Scientist: An arginine on one helix of our target, chorismate mutase, meets both a tyrosine and another arginine of the starting minibinder.

The target sequence is: MSEAAVSTEHPLAPLRSQIDEIDAQLLQLLARRFVLTDEVGHYKAQQGLPPVDAEREAAQMVRIAERATALQVDPQLAQQWFRLVIDRVVQRHREIADQQHPVA

The starting binder is: SEEEIAKLRKAVLAKAEKVIARFERLAKRHPEQAEDLNGYIKALRKQYKAVEKAKGKKEIIRGMFYVNYAANRIQTLEEQAAAEEGEEGQ

The two are predicted to dock like this:
Amino acid sequence: MSEAAVSTEHPLAPLRSQIDEIDAQLLQLLARRFVLTDEVGHYKAQQGLPPVDAEREAAQMVRIAERATALQVDPQLAQQWFRLVIDRVVQRHREIADQQHPVA
Amino acid sequence: SEEEIAKLRKAVLAKAEKVIARFERLAKRHPEQAEDLNGYIKALRKQYKAVEKAKGKKEIIRGMFYVNYAANRIQTLEEQAAAEEGEEGQ
């Protein structure tokens, strides 16, 4: 009886553990995404292309919303989340361009 | 239904017009950002035409997704511009 009492973990602990694991997986995927967008940024800098591609971004945001809807995730939330990511990517692309073409 | 499609089309087109106008006003106030802001305007006008010509609900919803995204984007850009103007005004 006392050993059963020792297993008094919080009722939500198993769910919170699974959520924490998913959070770790999301961060891992985000890191892999940034590696790829850095490669894009270097290509853009080498070709003199601007960091922002509005047509590409528009198609991407529509596709994100469609995929979110199919997964029963709020499409507005998904677009807002990826906007934050893309803002960081655009900033990173400007940094890469400045590194390759520093103003003397 | 066709009535539901027509209501959705009208709402999406009306919102697109308002969002375009907000981007245009911001581009006039901040010429240094005009090229980037004009990119949103071009994409919005493309979605506007696609929604006007749409025969089904699916194409209108695709347009709605971009219009809603752009509406949130312009709000953020307006807030950023106002914060910069306040800092420069001090």
């Amino acid at each position: 009886m006392s050993e059963a009492a020792v297993s008094t973990e919080h009722p939500l602990a198993p769910l919170r553990s699974q959520i924490d694991e998913i959070d770790a997986q999301l961060l891992q995927l985000l890191a892999r995404r940034f590696v790829l967008t850095d490669e894009v940024g270097h290509y853009k800098a080498q070709q003199g292309l601007p960091p922002v591609d509005a047509e590409r971004e528009a198609a991407q945001m529509v596709r994100i919303a469609e995929r979110a809807t199919a997964l029963q995730v709020d499409p507005q939330l998904a677009q807002q989340w990826f906007r934050l990511v893309i803002d960081r990517v655009v900033q990173r692309h400007r940094e890469i361009a400045d590194q390759q073409h520093p103003v003397a | 239904s066709e009535e539901e499609i027509a209501k959705l089309r009208k709402a999406v087109l009306a919102k697109a017009e308002k969002v375009i106008a907000r981007f245009e006003r911001l581009a006039k106030r901040h010429p240094e950002q005009a090229e980037d802001l004009n990119g949103y305007i071009k994409a919005l006008r493309k979605q506007y035409k696609a929604v006007e010509k749409a025969k089904g609900k699916k194409e209108i919803i695709r347009g709605m997704f971009y219009v809603n995204y752009a509406a949130n984007r312009i709000q953020t850009l307006e807030e950023q511009a106002a914060a910069e103007e306040g800092e420069e005004g001090q």

What surrounds that arginine?

Colleague: It is target R83, on a mostly helical surface that includes acidic E57, E66 and D87 and nonpolar A58, M61 and V62. The binder faces it with helices 2 and 3. All the structures and outcomes here are predictions from models, with no experimental test behind them.

Scientist: Take the best binder so far as the parent sequence. What comes of A to Q at position 43 together with R to Y at position 73?

Colleague: The modelled interface improves greatly, and this design becomes the parent sequence. On helix 2, alanine only grazes target A58, whereas glutamine rests against A54, E55 and A58. On helix 3, tyrosine gives up a salt bridge to target D87 but contacts R83 without charge repulsion. Binder D36 and Y40 also gain packing. Either substitution could account for the gain.

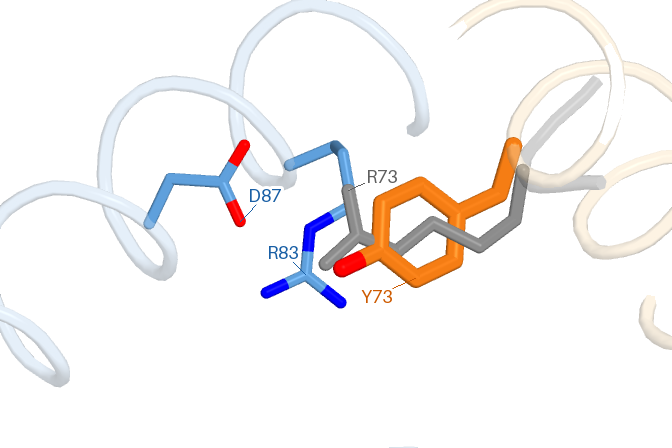
R to Y at position 73, old side chain gray and new orange, with target R83 and D87 in blue. Each close-up shows one of several predicted models, with close polar atoms joined by dashes; only those that persist from model to model count as bonds in the text.

Scientist: What about R to E at position 62?

Colleague: Predicted binding is weaker, so arginine stays. This helix 3 position still touches target V62, but a salt bridge with target E66 becomes a pairing of negative charges, probably a repulsive one. Binder N72 also loses contact with target Q76.

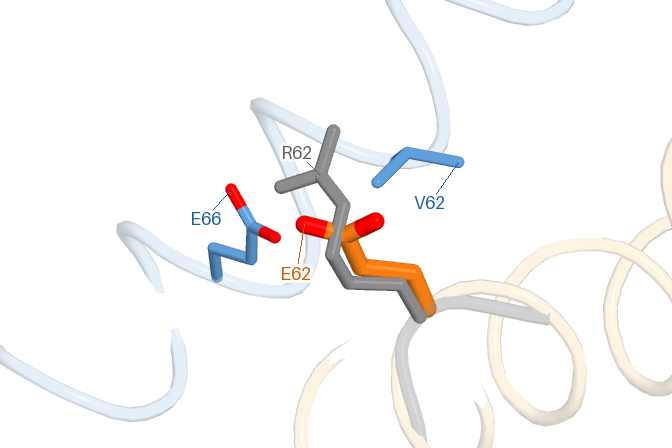
R to E at position 62, with target V62 and E66.

Scientist: And Q to F at position 43?

Colleague: The modelled interface deteriorates sharply. Phenylalanine keeps target E55 and A58 but loses A54. On binder helix 3, R62 and F65 lose packing while Y66 and Y69 gain some, suggesting that the bulky ring shifts how the binder sits.

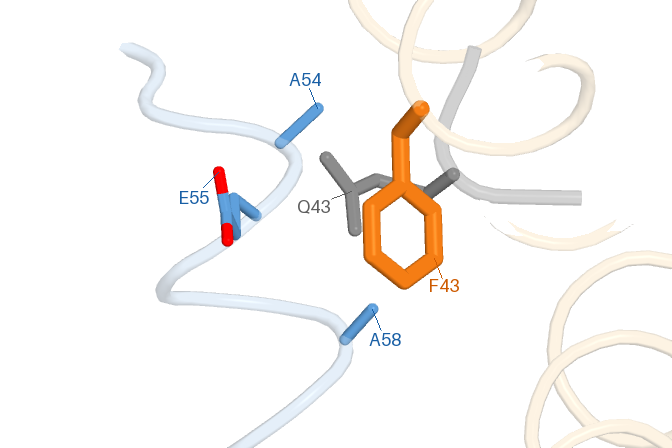
Q to F at position 43, with target A54, E55 and A58.

Scientist: How does N to Y at position 72 fare?

Colleague: It is expected to enhance affinity and is carried forward. Asparagine on helix 3 touches target Q76, while tyrosine lies against Q80 and R83 instead. Its ring plausibly offers those long side chains a broader surface.

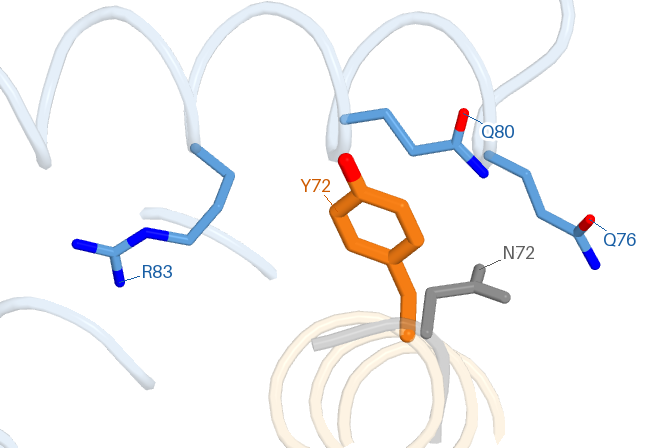
N to Y at position 72, with target Q76, Q80 and R83.

Scientist: What does E to A at position 3 do?

Colleague: Predicted binding is essentially unchanged, and the parent sequence keeps glutamate. Neither residue at this helix 1 position makes lasting contact with the target.

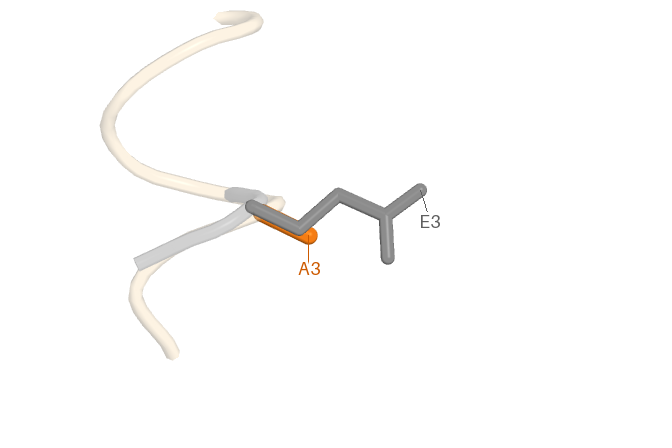
E to A at position 3, with no target residue near enough to draw.

Scientist: And Y to F at position 72?

Colleague: That is expected to reduce affinity. Both rings lie against target Q80 and R83, so the contacts don't explain the difference, though the hydroxyl seems to contribute something.

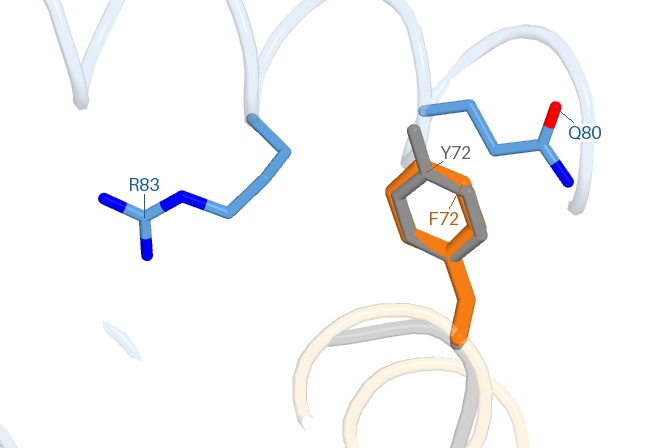
Y to F at position 72, with target Q80 and R83.

Scientist: What happens with Y to V at position 40?

Colleague: Predicted binding is much weaker. This helix 2 tyrosine covers target V52, A54 and E57 and hydrogen-bonds to E57, while valine appears too short to hold any of them. Binder D36 also loses target V52, and binder Y69 loses its own hydrogen bond to target E57.

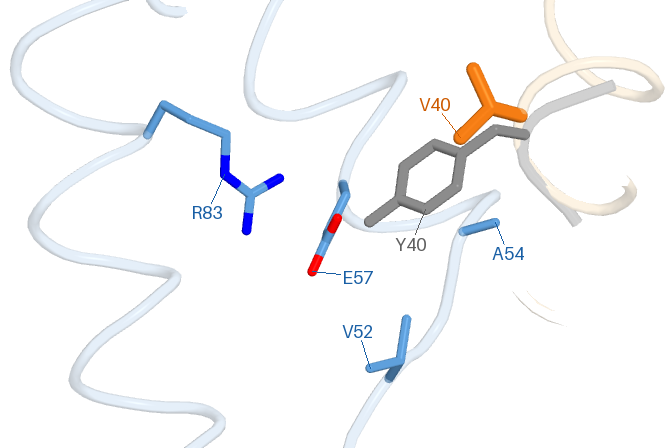
Y to V at position 40, with target V52, A54, E57 and R83.

Scientist: How about R to Y at position 62?

Colleague: The modelled interface deteriorates. Tyrosine preserves the packing against target V62 and E66, but offers E66 a neutral hydrogen bond in place of a salt bridge. Together with the glutamate design, this suggests that positive charge matters here.

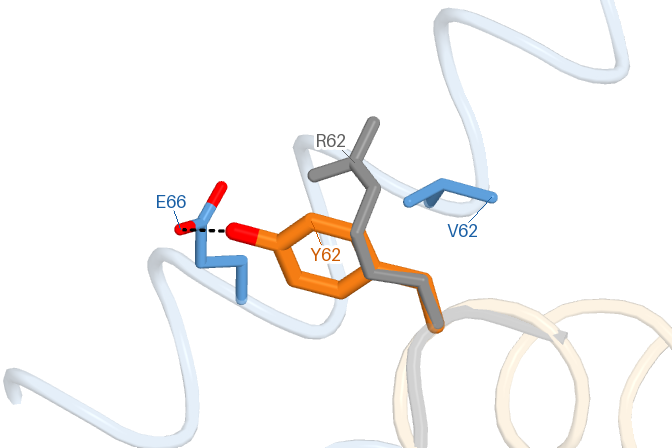
R to Y at position 62, with target V62 and E66.

Scientist: What follows from Y to W at position 69?

Colleague: It is expected to reduce affinity greatly. From helix 3, tyrosine hydrogen-bonds to target E57 and R83 and nestles against M61, Q79 and R83. Tryptophan cannot be placed reliably in this design, so its contacts are uncertain, but it is larger and lacks the hydroxyl.

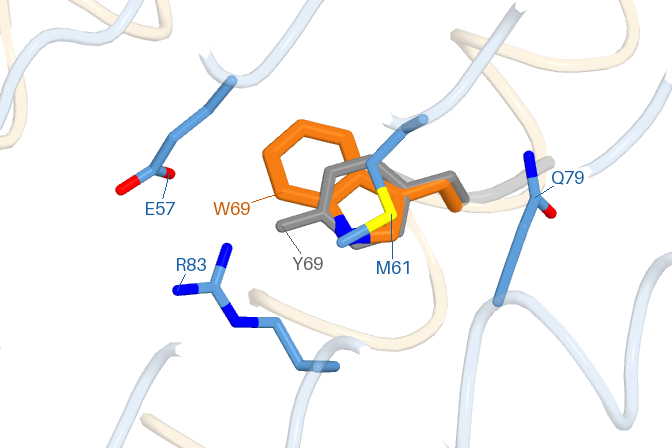
Y to W at position 69, with target E57, M61, Q79 and R83.

Scientist: Suppose Y to F at position 40 comes with F to L at position 65?

Colleague: The modelled interface deteriorates badly. Binder F40 only brushes target E57 and R83, and the hydrogen bonds to E57 from binder positions 40 and 69 both disappear. On helix 3, leucine keeps target A65 and the backbone hydrogen bond to Q79, but loses E66 and P75. The cost cannot be assigned to either substitution alone.

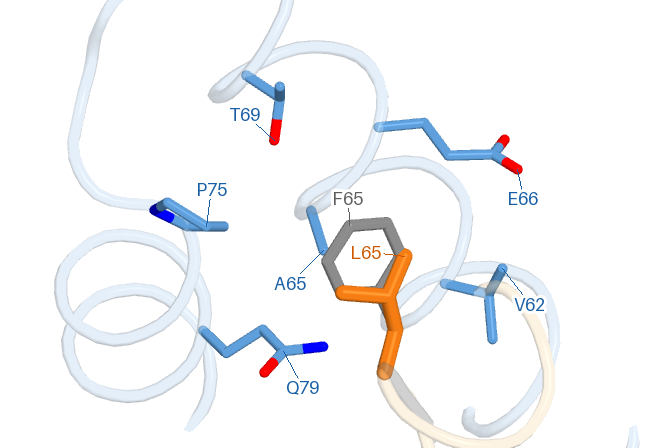
F to L at position 65, with target V62, A65, E66, T69, P75 and Q79.

Scientist: And Y to D at position 73?

Colleague: Predicted binding is far weaker. Aspartate might seem a natural partner for target R83, yet it hardly reaches the side chain that tyrosine leans on. Binder D36 and Y40 also lose packing around target V52. Ring surface appears more useful here than a short acidic group.

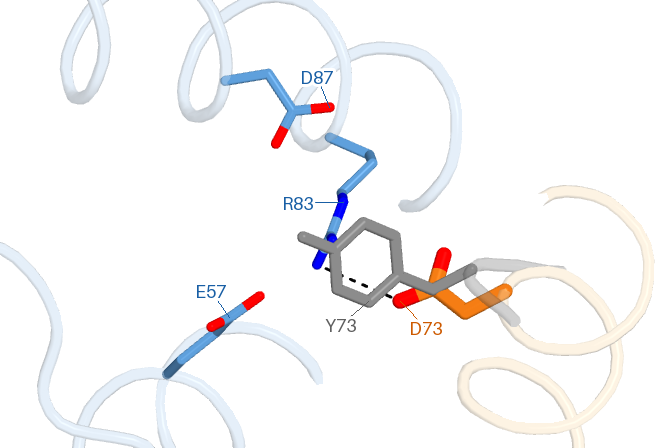
Y to D at position 73, with target E57, R83 and D87.

Scientist: What about Y to T at position 72?

Colleague: This is expected to reduce affinity substantially. Threonine retains target Q80 but loses R83, probably because the small branched side chain cannot span both.

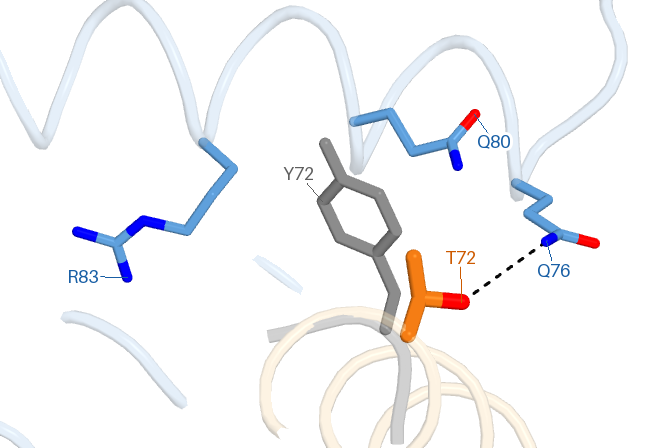
Y to T at position 72, with target Q76, Q80 and R83.

Scientist: How does Q to F at position 47 turn out?

Colleague: Predicted binding is stronger, and the substitution joins the parent sequence. Glutamine on helix 2 has no stable target contact, whereas phenylalanine reaches target V62. Covering that nonpolar side chain is the likely benefit.

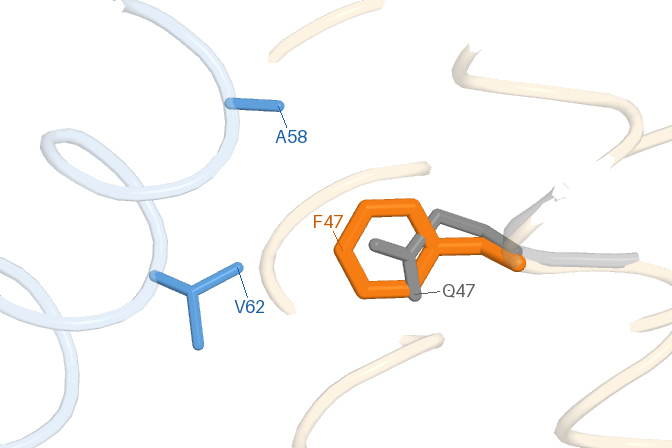
Q to F at position 47, with target A58 and V62.

Scientist: And D to L at position 36?

Colleague: The modelled interface holds about level, so aspartate stays. Leucine on helix 2 still touches target V52 but cannot form the salt bridge with R94, and binder Y40 loses target V52 and A54. The contacts don't show why these losses cost so little.

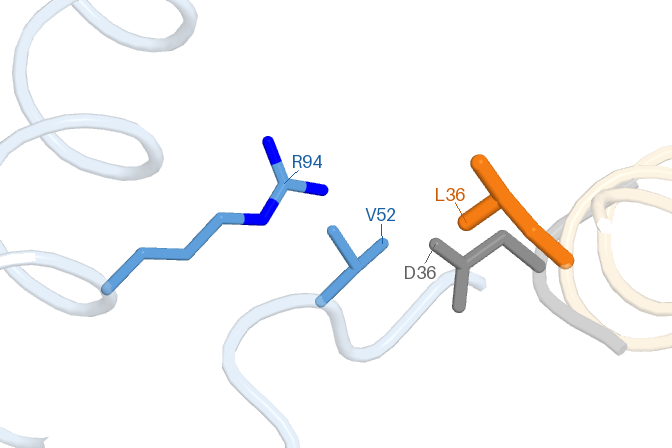
D to L at position 36, with target V52 and R94.

Scientist: What about F to M at position 47 combined with Y to W at position 69?

Colleague: Predicted binding is much weaker. Methionine loses the contact with target V62. Tryptophan sits against target M61, Q79 and R83, but without tyrosine's hydrogen bonds to E57 and R83. Its earlier showing alone suggests it bears much of the cost, while methionine's share is unknown.

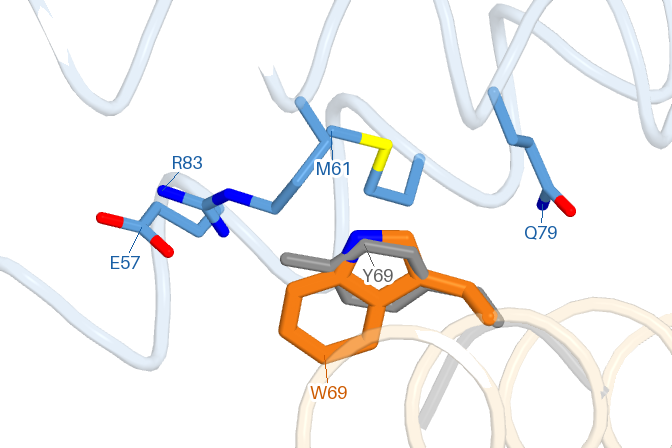
Y to W at position 69, with target E57, M61, Q79 and R83.

Scientist: And Y to N at position 69?

Colleague: The modelled interface deteriorates. Asparagine keeps only target M61 and makes neither hydrogen bond. With both a smaller and a larger residue falling short, tyrosine's combination of reach and hydroxyl seems to be what fits.

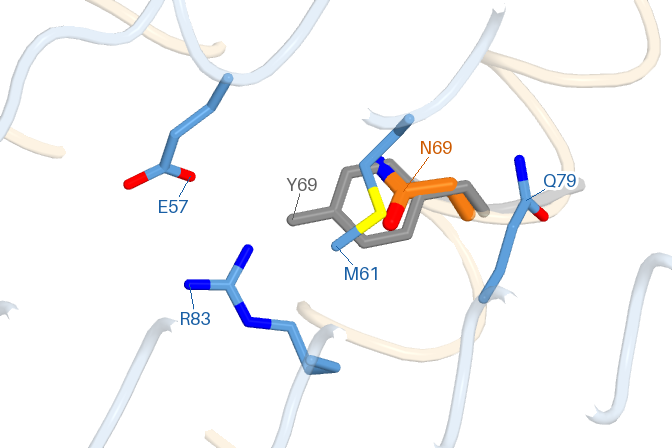
Y to N at position 69, with target E57, M61, Q79 and R83.

Scientist: What does Q to F at position 43 do in the current parent sequence?

Colleague: Again, it is expected to reduce affinity greatly. This time phenylalanine retains target A54, E55 and A58, but binder Y40 loses target V52 and A54. In both backgrounds, the ring seems to disturb packing elsewhere.

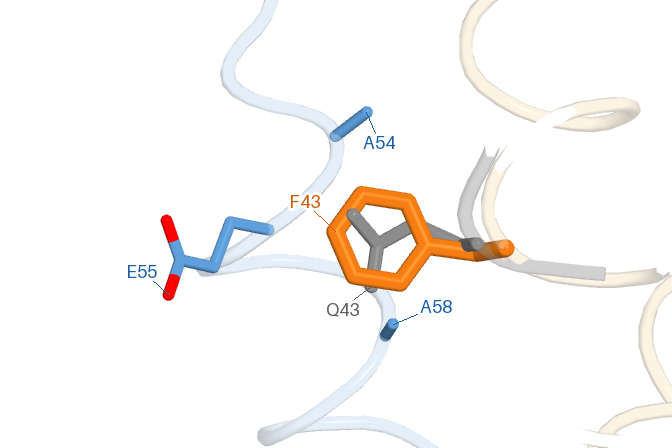
Q to F at position 43, with target A54, E55 and A58.

Scientist: Which design comes out best overall?

Colleague: The one combining A to Q at position 43, Q to F at position 47, N to Y at position 72 and R to Y at position 73. Its predicted binding is far stronger than the starting binder's, and its interface is modelled with confidence.

Its sequence is: SEEEIAKLRKAVLAKAEKVIARFERLAKRHPEQAEDLNGYIKQLRKFYKAVEKAKGKKEIIRGMFYVNYAAYYIQTLEEQAAAEEGEEGQ

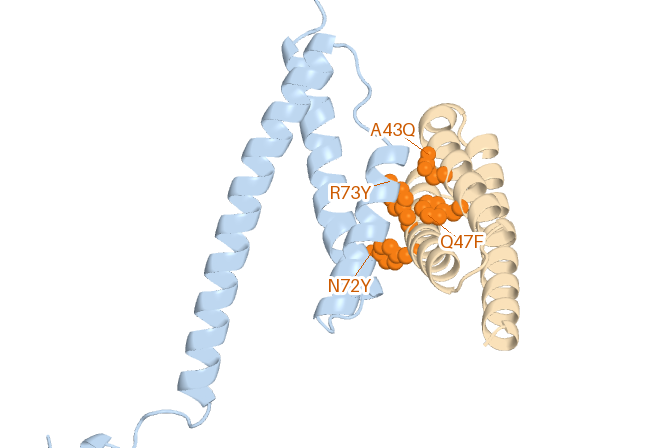
The final complex, with the target pale blue, the binder pale orange and side chains that differ from the start as orange spheres.

Scientist: So what does this target want from a binder?

Colleague: The predictions favor tyrosines at binder positions 40 and 69, where they pack and hydrogen-bond to target E57, with Y69 also bonding to target R83. They favor further tyrosines at positions 72 and 73, lying against that same arginine. Around these, they prefer glutamine at 43, phenylalanine at 47 over target V62, and arginine at 62 opposite target E66. Binder F65 adds packing, though its contribution is never isolated, while positions 3 and 36 tolerate the substitutions tried.

They argue against a bulky ring at 43, giving up the positive charge at 62, tryptophan at 69, removing the hydroxyl at 72, and shrinking the tyrosine at 40, 69, 72 or 73.